The binder covers a patch of beta strands and adjoining loops on a DUF3168 domain-containing protein from Hoeflea sp. This surface mixes exposed leucines and histidines with acidic, basic and neutral polar side chains, and a 90-residue minibinder lays its own strands against it.

Target sequence: MEALPIVRTILLAAAGVTAKRTGGVHLNVATQGDALPNVVLMSVGGGEGLSHEGADGLLHDRVRIWARARTAKEADQLGIAIDKALHGYSGIVSGATVQLVEKVLTTSDHDDKAEVQRSIIDVRIHWRRAP

Starting binder sequence: DLSFDLEEVLVRLRDADTGSIRLFRRSFDDVRFFDEADVRRILRPFRFLRRVFNIDNAEKLDVDSNDDVVIYTYRDLDSGNEIIVLLRKR

In silico complex, binder last:
């Protein structure tokens, strides 16, 4: 199971994130015409931390989350909600064990002339596949 | 030999009564981690954590590791508070 579906599941379950978005939580690319604010997730690197460790492999992945909105304020508010939902997360997600999610980077890409404003959160997820 | 030079520690504290989460982070230089007994020494700089989590009366719930990290999970038998201690290898 890839890390992106796991992060999506966490965000879909987070009431604080739901309260700050109208559109979906998308993997890799947002559907054209999807309502704003919305969320796009992408992988920033490979998750194979332990290629030879068999069933006890603890994986790690860096996931980039784009909080996208019409205004910088809305994008930043959604980004704060995403950060709150993910930073420090631990639990079972679809049978996978998420040991810990840590925030690695928060930044923004705001341009007054752009139609879409973006807040960017990178997390590192430490996790194990479902048994 | 499982020892390594310690780069960083991240601690996640969950309050048993409220469920609230607190995170602590600290970088280390010239510190080598040898085994679980070192966890107490590594947690010493986190003053607030030491007030609410008694490592000396804690149950280890899990240990997990790979080439990059070691992750210990404990429950304080007095308070019920839980911590996750992520040790990042340099």
């Amino acid at each position: 199971m890839e890390a992106l579906p796991i992060v999506r599941t966490i965000l879909l379950a987070a009431a604080g994130v739901t309260a700050k978005r109208t559109g979906g939580v998308h993997l890799n690319v947002a559907t054209q015409g999807d309502a704003l604010p919305n969320v796009v997730l992408m992988s920033v690197g490979g998750g194979e931390g332990l290629s030879h460790e068999g069933a006890d492999g603890l994986l790690h992945d860096r996931v980039r989350i784009w909080a996208r909105a019409r205004t910088a304020k809305e994008a930043d508010q959604l980004g704060i909600a995403i950060d709150k939902a993910l930073h420090g997360y631990s639990g079972i997600v679809s049978g996978a064990t998420v040991q810990l999610v840590e925030k690695v980077l928060t930044t923004s890409d705001h341009d007054d002339k752009a139609e879409v404003q973006r807040s960017i959160i990178d997390v590192r997820i430490h996790w194990r596949r479902a048994p | 030999d499982l020892s390594f030079d310690l780069e960083e520690v991240l601690v996640r504290l969950r309050d048993a009564d409220t469920g609230s989460i607190r995170l602590f982070r600290r970088s280390f230089d010239d510190v080598r981690f040898f085994d679980e007994a070192d966890v107490r020494r590594i947690l010493r700089p986190f003053r607030f954590l030491r007030r609410v989590f008694n490592i000396d009366n804690a149950e280890k719930l899990d240990v997990d590791s790979n080439d990059d990290v070691v992750i210990y999970t404990y429950r304080d038998l007095d308070s019920g508070n839980e911590i996750i201690v992520l040790l990042r290898k340099r």

All structures and changes in binding described here come from computation, not experiment. Each candidate is built from, and compared with, the template, meaning the best design so far. Swaps always refer to the binder.

## Candidate 1

D64E with I84V is predicted to be severely damaging, and no reliable complex emerges. In the template, D64 on strand 3 touches target L58, hydrogen bonds to target Q99 and forms a salt bridge with target R128. Glutamate keeps the charge but may overreach these partners, although the simultaneous trimming of I84 on strand 5 clouds the cause.

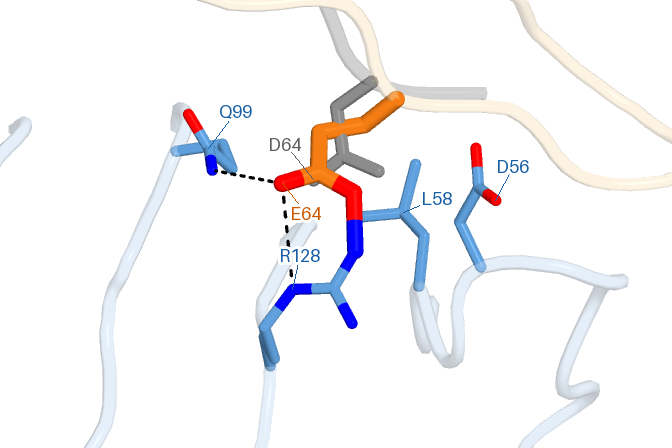
D64E beside target D56, L58, Q99 and R128, with the old side chain gray, the new one orange and target residues blue. Each close-up shows one of several predicted models, with close polar atoms joined by dashes; the text goes by what most predictions agree on, which may be fewer bonds.

## Candidate 2

D64Q with R88S ranks far worse, leaving the binder's placement uncertain. Both swaps remove a charge that pairs with the target: D64 with R128, and R88 on strand 5 with E102. Either loss could matter.

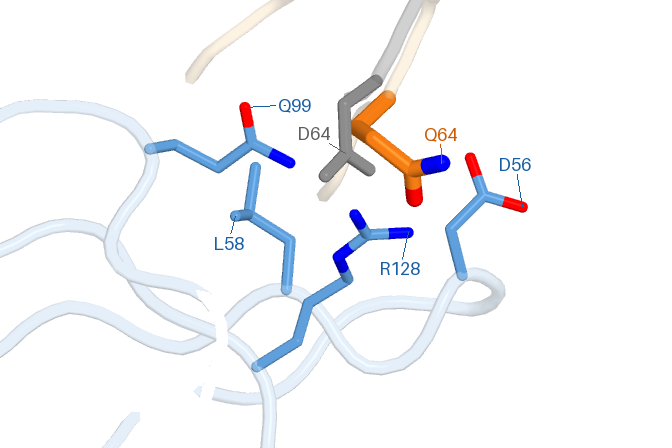
D64Q near target D56, L58, Q99 and R128.

## Candidate 3

With R12L and I84T, the modelled interface deteriorates sharply and loses a dependable geometry. R12 on strand 1 hydrogen bonds to the backbone of target G88 and lies against target S90 and L100. A leucine side chain cannot make that bond. I84 only grazes target S90 and Q99, making the arginine the likelier loss.

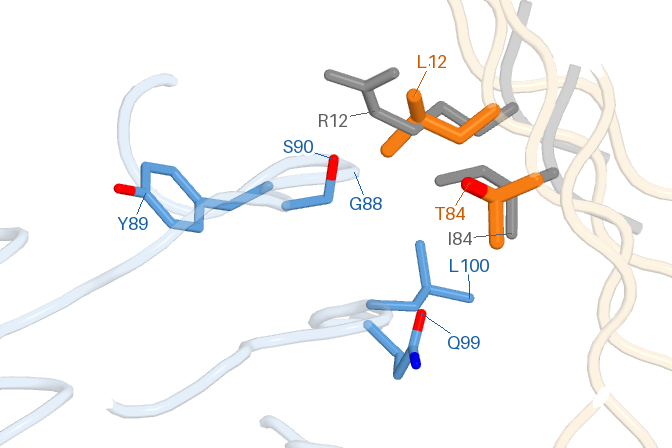
R12L and I84T near target G88, S90, Q99 and L100.

## Candidate 4

R12L with N66H is computed to be highly unfavorable, again without a trustworthy pose. The recurrence strengthens the suspicion that R12 matters. However, histidine may also disturb the hydrogen bond from N66, on strand 3, to the backbone of target L58.

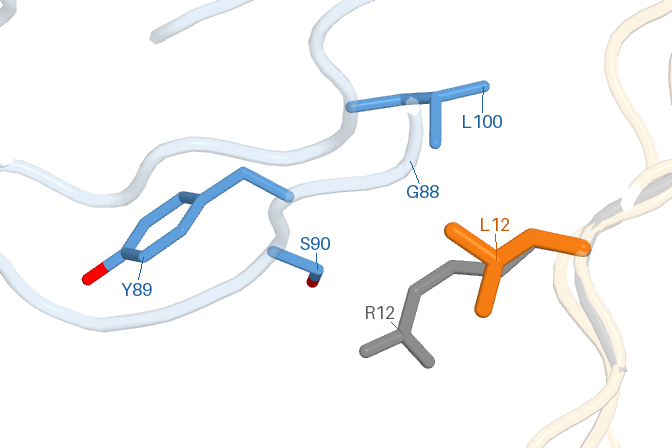
R12L, laid onto the template's pose, beside target G88, Y89, S90 and L100.

## Candidate 5

L10Q with D62E ranks far worse, and its contacts cannot be assigned. L10 on strand 1 rests against target L100 and E102, so glutamine puts a polar group on a partly greasy spot. Lengthening D62 on strand 3 could also strain its hydrogen bond to target Q99.

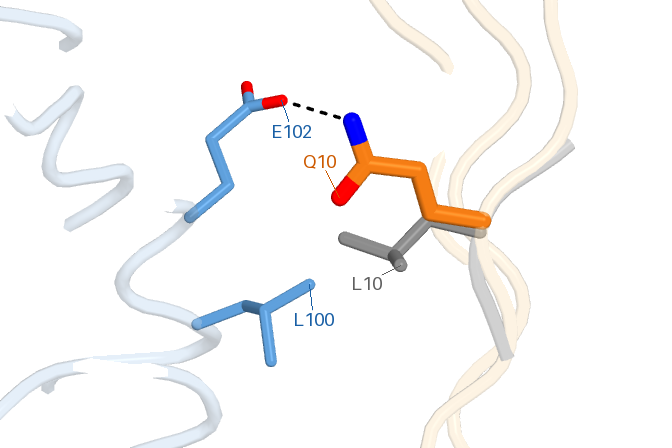
L10Q next to target L100 and E102.

## Candidate 6

R25Y with D68H is predicted to be very damaging, yielding no convincing arrangement. Tyrosine cannot reproduce the salt bridge between R25 on strand 2 and target E102, and may miss the hydrogen bond to the target K103 backbone. In a binder loop, histidine replaces the carboxylate that bonds to target H60.

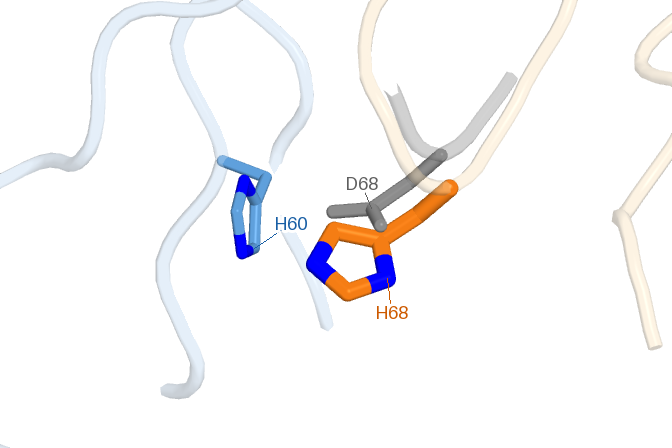
D68H facing target H60.

## Candidate 7

D62A with D68Q is computed to be unfavorable. Q68 still touches and hydrogen bonds to target H60, whereas A62 has no lasting target contact. The lost bond to target Q99 is the most visible explanation, though removing the charge at 68 may contribute.

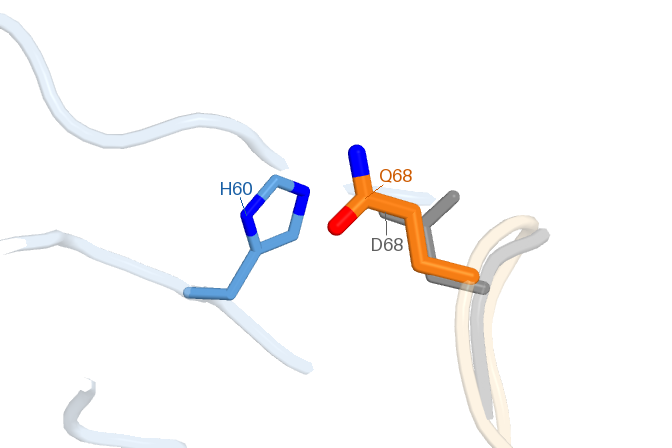
D68Q beside target H60.

## Candidate 8

For I71D with I84V, the modelled interface deteriorates badly, with no credible docking. I71 on strand 4 nestles against target L58 and H126. Aspartate would bring a charge into this largely nonpolar contact, which is probably costlier than shortening I84.

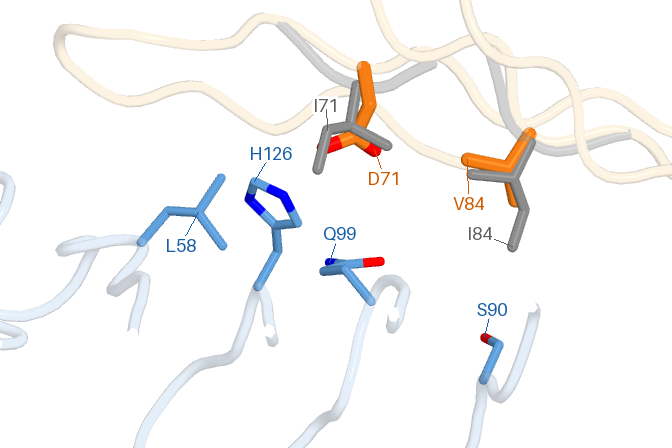
I71D and I84V, laid onto the template's pose, near target L58, S90, Q99 and H126.

## Candidate 9

D64W with I71H ranks far worse, and the binder finds no well-defined position. Both swaps put rings where smaller side chains meet target L58, so crowding is plausible. Tryptophan also forfeits the salt bridge to target R128.

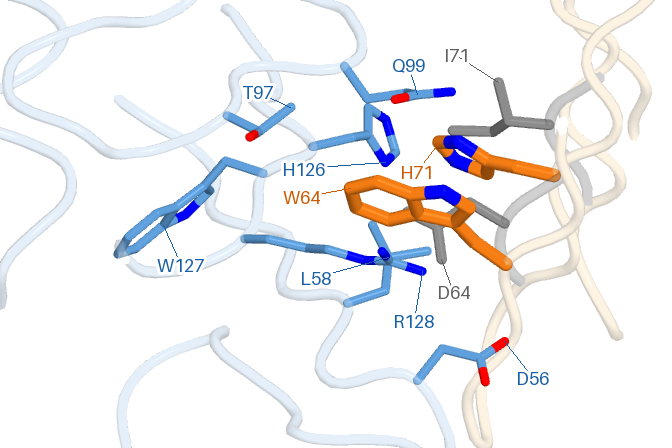
D64W and I71H among target L58, Q99, H126 and R128.

## Candidate 10

D64E with D67A is predicted to be strongly damaging, leaving the complex unresolved. Loop residue D67 has no persistent target contact in the template. Since D64E also appears in candidate 1, the longer side chain at 64 is the natural suspect.

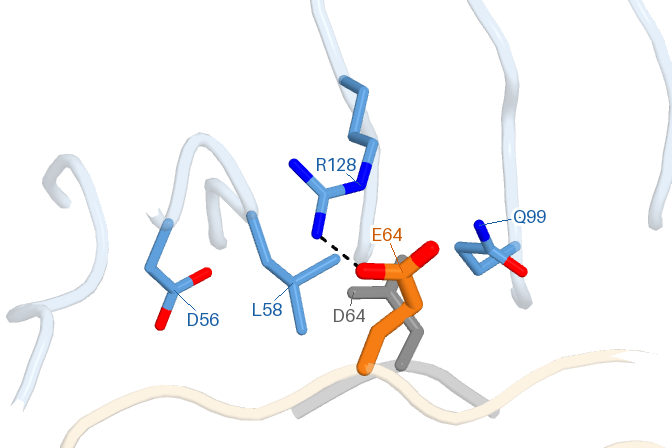
D64E alongside target D56, L58, Q99 and R128.

## Candidate 11

D64A with D68E is computed to be favorable, and this pair becomes the template. A64 keeps contact with target L58 but gives up the bonds to target Q99 and R128. Binder D62 takes over the R128 salt bridge, and the backbone of binder S65 gains a hydrogen bond to target D56. E68 still touches target H60, here without a hydrogen bond.

Glutamate, glutamine and tryptophan at 64 all appear in poorly ranked candidates, so size may matter more than charge there. A small residue perhaps lets strand 3 settle closer, although the two swaps share the credit.

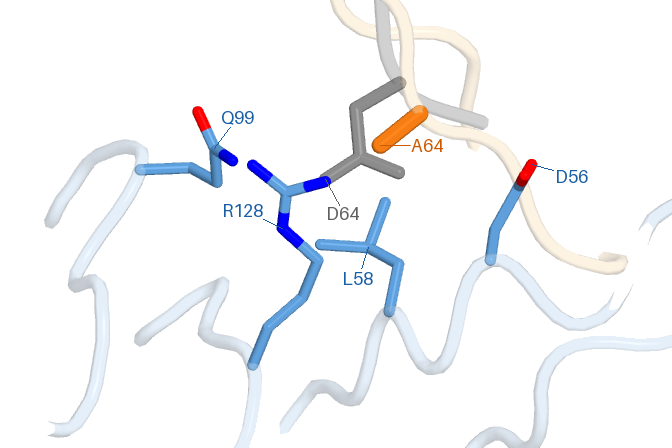
D64A amid target D56, L58, Q99 and R128.

## Candidate 12

With D17A and L23V, the modelled interface improves, and both swaps are carried forward. Loop position 17 makes no regular target contact before or after. V23 on strand 2 keeps target H87 but no longer reaches G88. Binder I71 now meets target Q99 and binder I84 meets target L100, while R12 leaves target S90. These shifts suggest a small reseating of the sheet, attributable to neither swap alone.

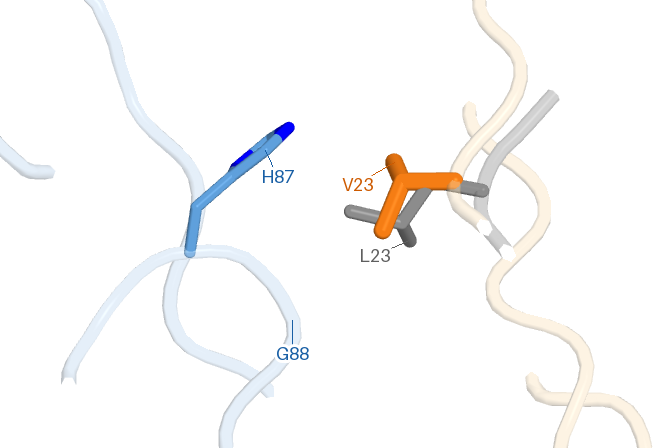
L23V near target H87 and G88.

## Candidate 13

D62E with D67N ranks worse. E62 retains both the hydrogen bond to target Q99 and the salt bridge to target R128. N67 loses faint contacts with target H52 and H60, and binder I71 slips off target Q99. These small changes do not clearly explain the result.

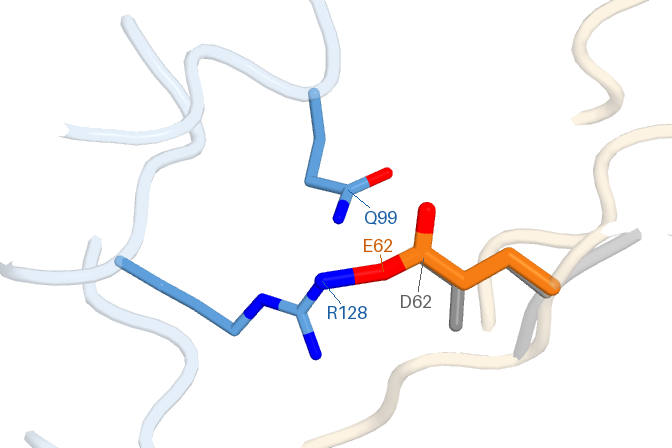
D62E with target Q99 and R128.

## Candidate 14

I21P with D62T is computed to be markedly unfavorable. T62 merely brushes target Q99 and cannot pair with target R128, and binder L10 loses target E102. Proline gives up a marginal contact with target G88 and may distort strand 2. The result fits a need for aspartate at 62 without isolating it.

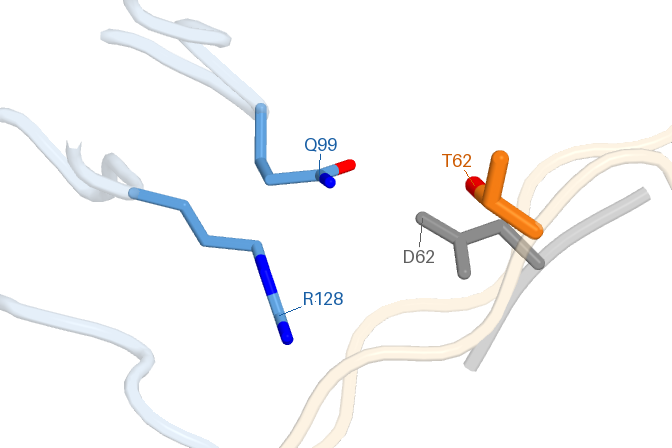
D62T near target Q99 and R128.

## Candidate 15

L10R with L86M ranks far worse, and no binding mode is dependable. Arginine at 10 might seem to suit neighboring target E102, but charge complementarity does not guarantee a fit. Methionine may also be too flexible to replace L86, which sits on strand 5 against target L100 and H126.

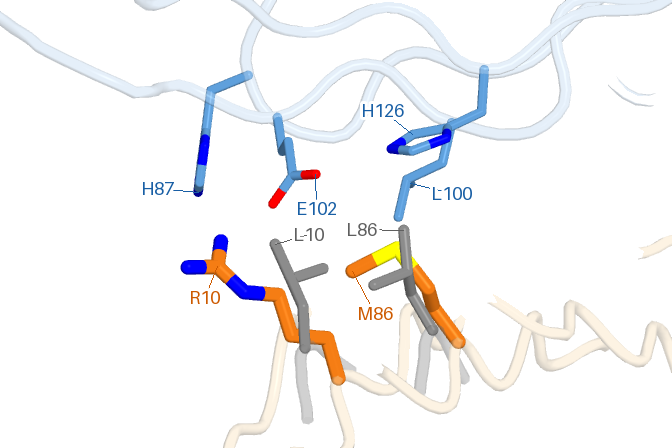
L10R and L86M near target H87, L100, E102 and H126.

## Candidate 16

I21V with A64P is predicted to be tolerated, ranking about level with the template, which stays in place. V21 skims target G88 as isoleucine does. Compact P64 touches target Q99 and R128 as well as L58. Binder R12 regains target S90, while I84 loses target L100. The extra contacts bring no clear predicted gain.

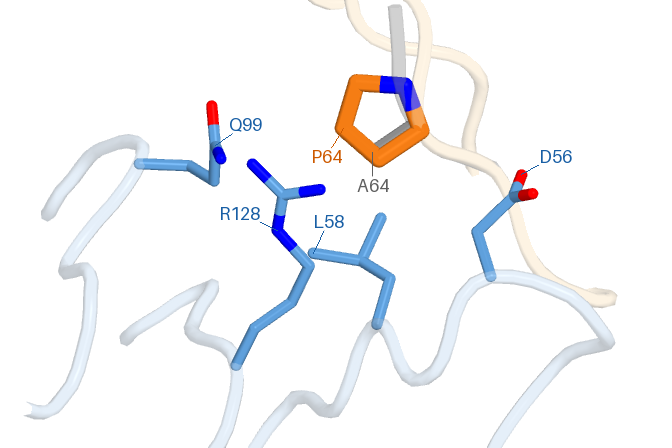
A64P beside target D56, L58, Q99 and R128.

## Candidate 17

With S65D and V69A, the modelled interface deteriorates greatly. S65 hydrogen bonds to target D56 through both backbone and side chain. D65 loses these bonds, plausibly because the two carboxylates repel, and only grazes target L58. On strand 4, A69 falls short of target H126, which valine reaches. Binder I84 also loses target L100, though R12 recovers target S90.

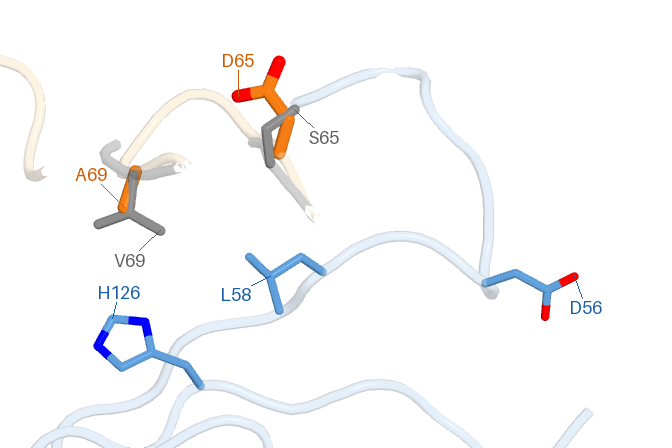
S65D and V69A near target D56, L58 and H126.

## Candidate 18

R22S with N66D is predicted to be advantageous and becomes the template. Position 22 on strand 2 has no sustained target contact in either form. D66 stays against target L58 but trades the hydrogen bond to its backbone for one to target H60, while binder I71 leaves target Q99. A carboxylate is a good acceptor for histidine, which may explain the gain, though an indirect effect of R22S remains possible.

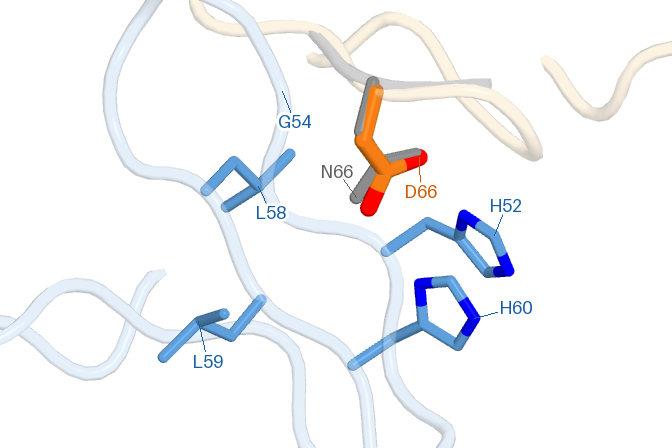
N66D among target H52, G54, L58, L59 and H60.

## Candidate 19

I71T with L86Y is computed to be deeply unfavorable, with no reliable placement. I71 and L86 together cover target L58, L100 and H126. Threonine shrinks one side chain, tyrosine enlarges the other and both add a hydroxyl, probably spoiling this nonpolar fit.

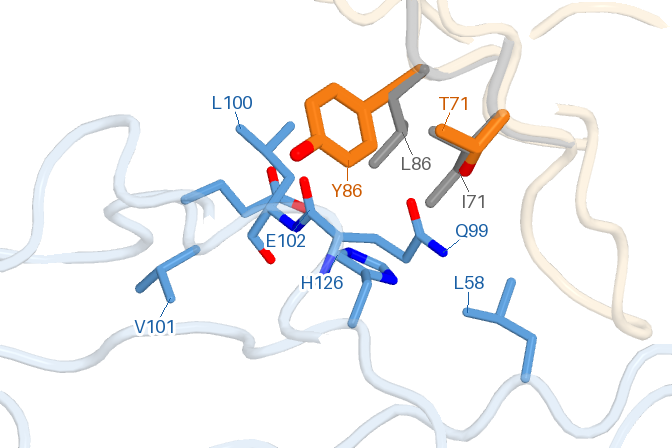
I71T and L86Y, laid onto the template's pose, near target L58, Q99, L100 and H126.

## The resulting design

The best design is candidate 18, carrying D17A, R22S, L23V, D64A, N66D and D68E. It ranks far better than the starting binder, and its interface is predicted with confidence.

Final binder sequence: DLSFDLEEVLVRLRDAATGSISVFRRSFDDVRFFDEADVRRILRPFRFLRRVFNIDNAEKLDVASDDEVVIYTYRDLDSGNEIIVLLRKR

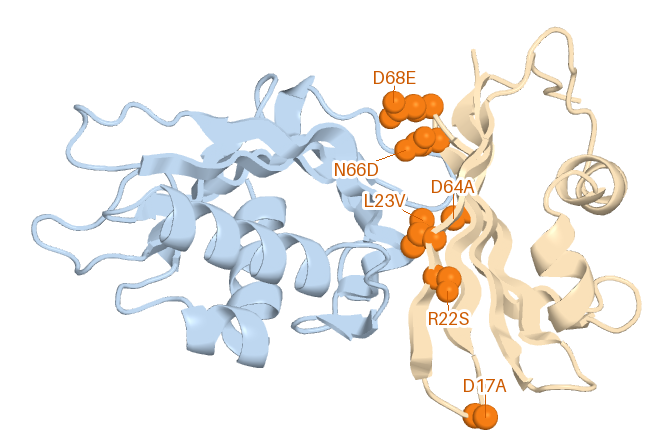
The final complex, with the target pale blue, the binder pale orange and side chains that differ from the start as orange spheres.

## What this target wants

The predictions favor an aliphatic center, with binder V69, I71, I84 and L86 covering target L58, L100 and H126. At the margins, L10 meets target E102 and V23 meets target H87.

Around that center they favor precisely placed polar groups. Aspartate at 62 engages target Q99 and R128, and serine at 65 bonds to target D56. Acidic residues at 66 and 68 both hydrogen bond to target H60 in the final model. Arginine at 12 reaches the target G88 backbone, and arginine at 88 pairs with target E102. Position 64 appears to suit a compact residue such as alanine.

The predictions disfavor long or bulky side chains at 64, an acid at 65 facing target D56, replacements for D62 or R12, and polar or aromatic residues at 71 and 86. Because every candidate carries paired swaps, these preferences are inferences from the overall pattern.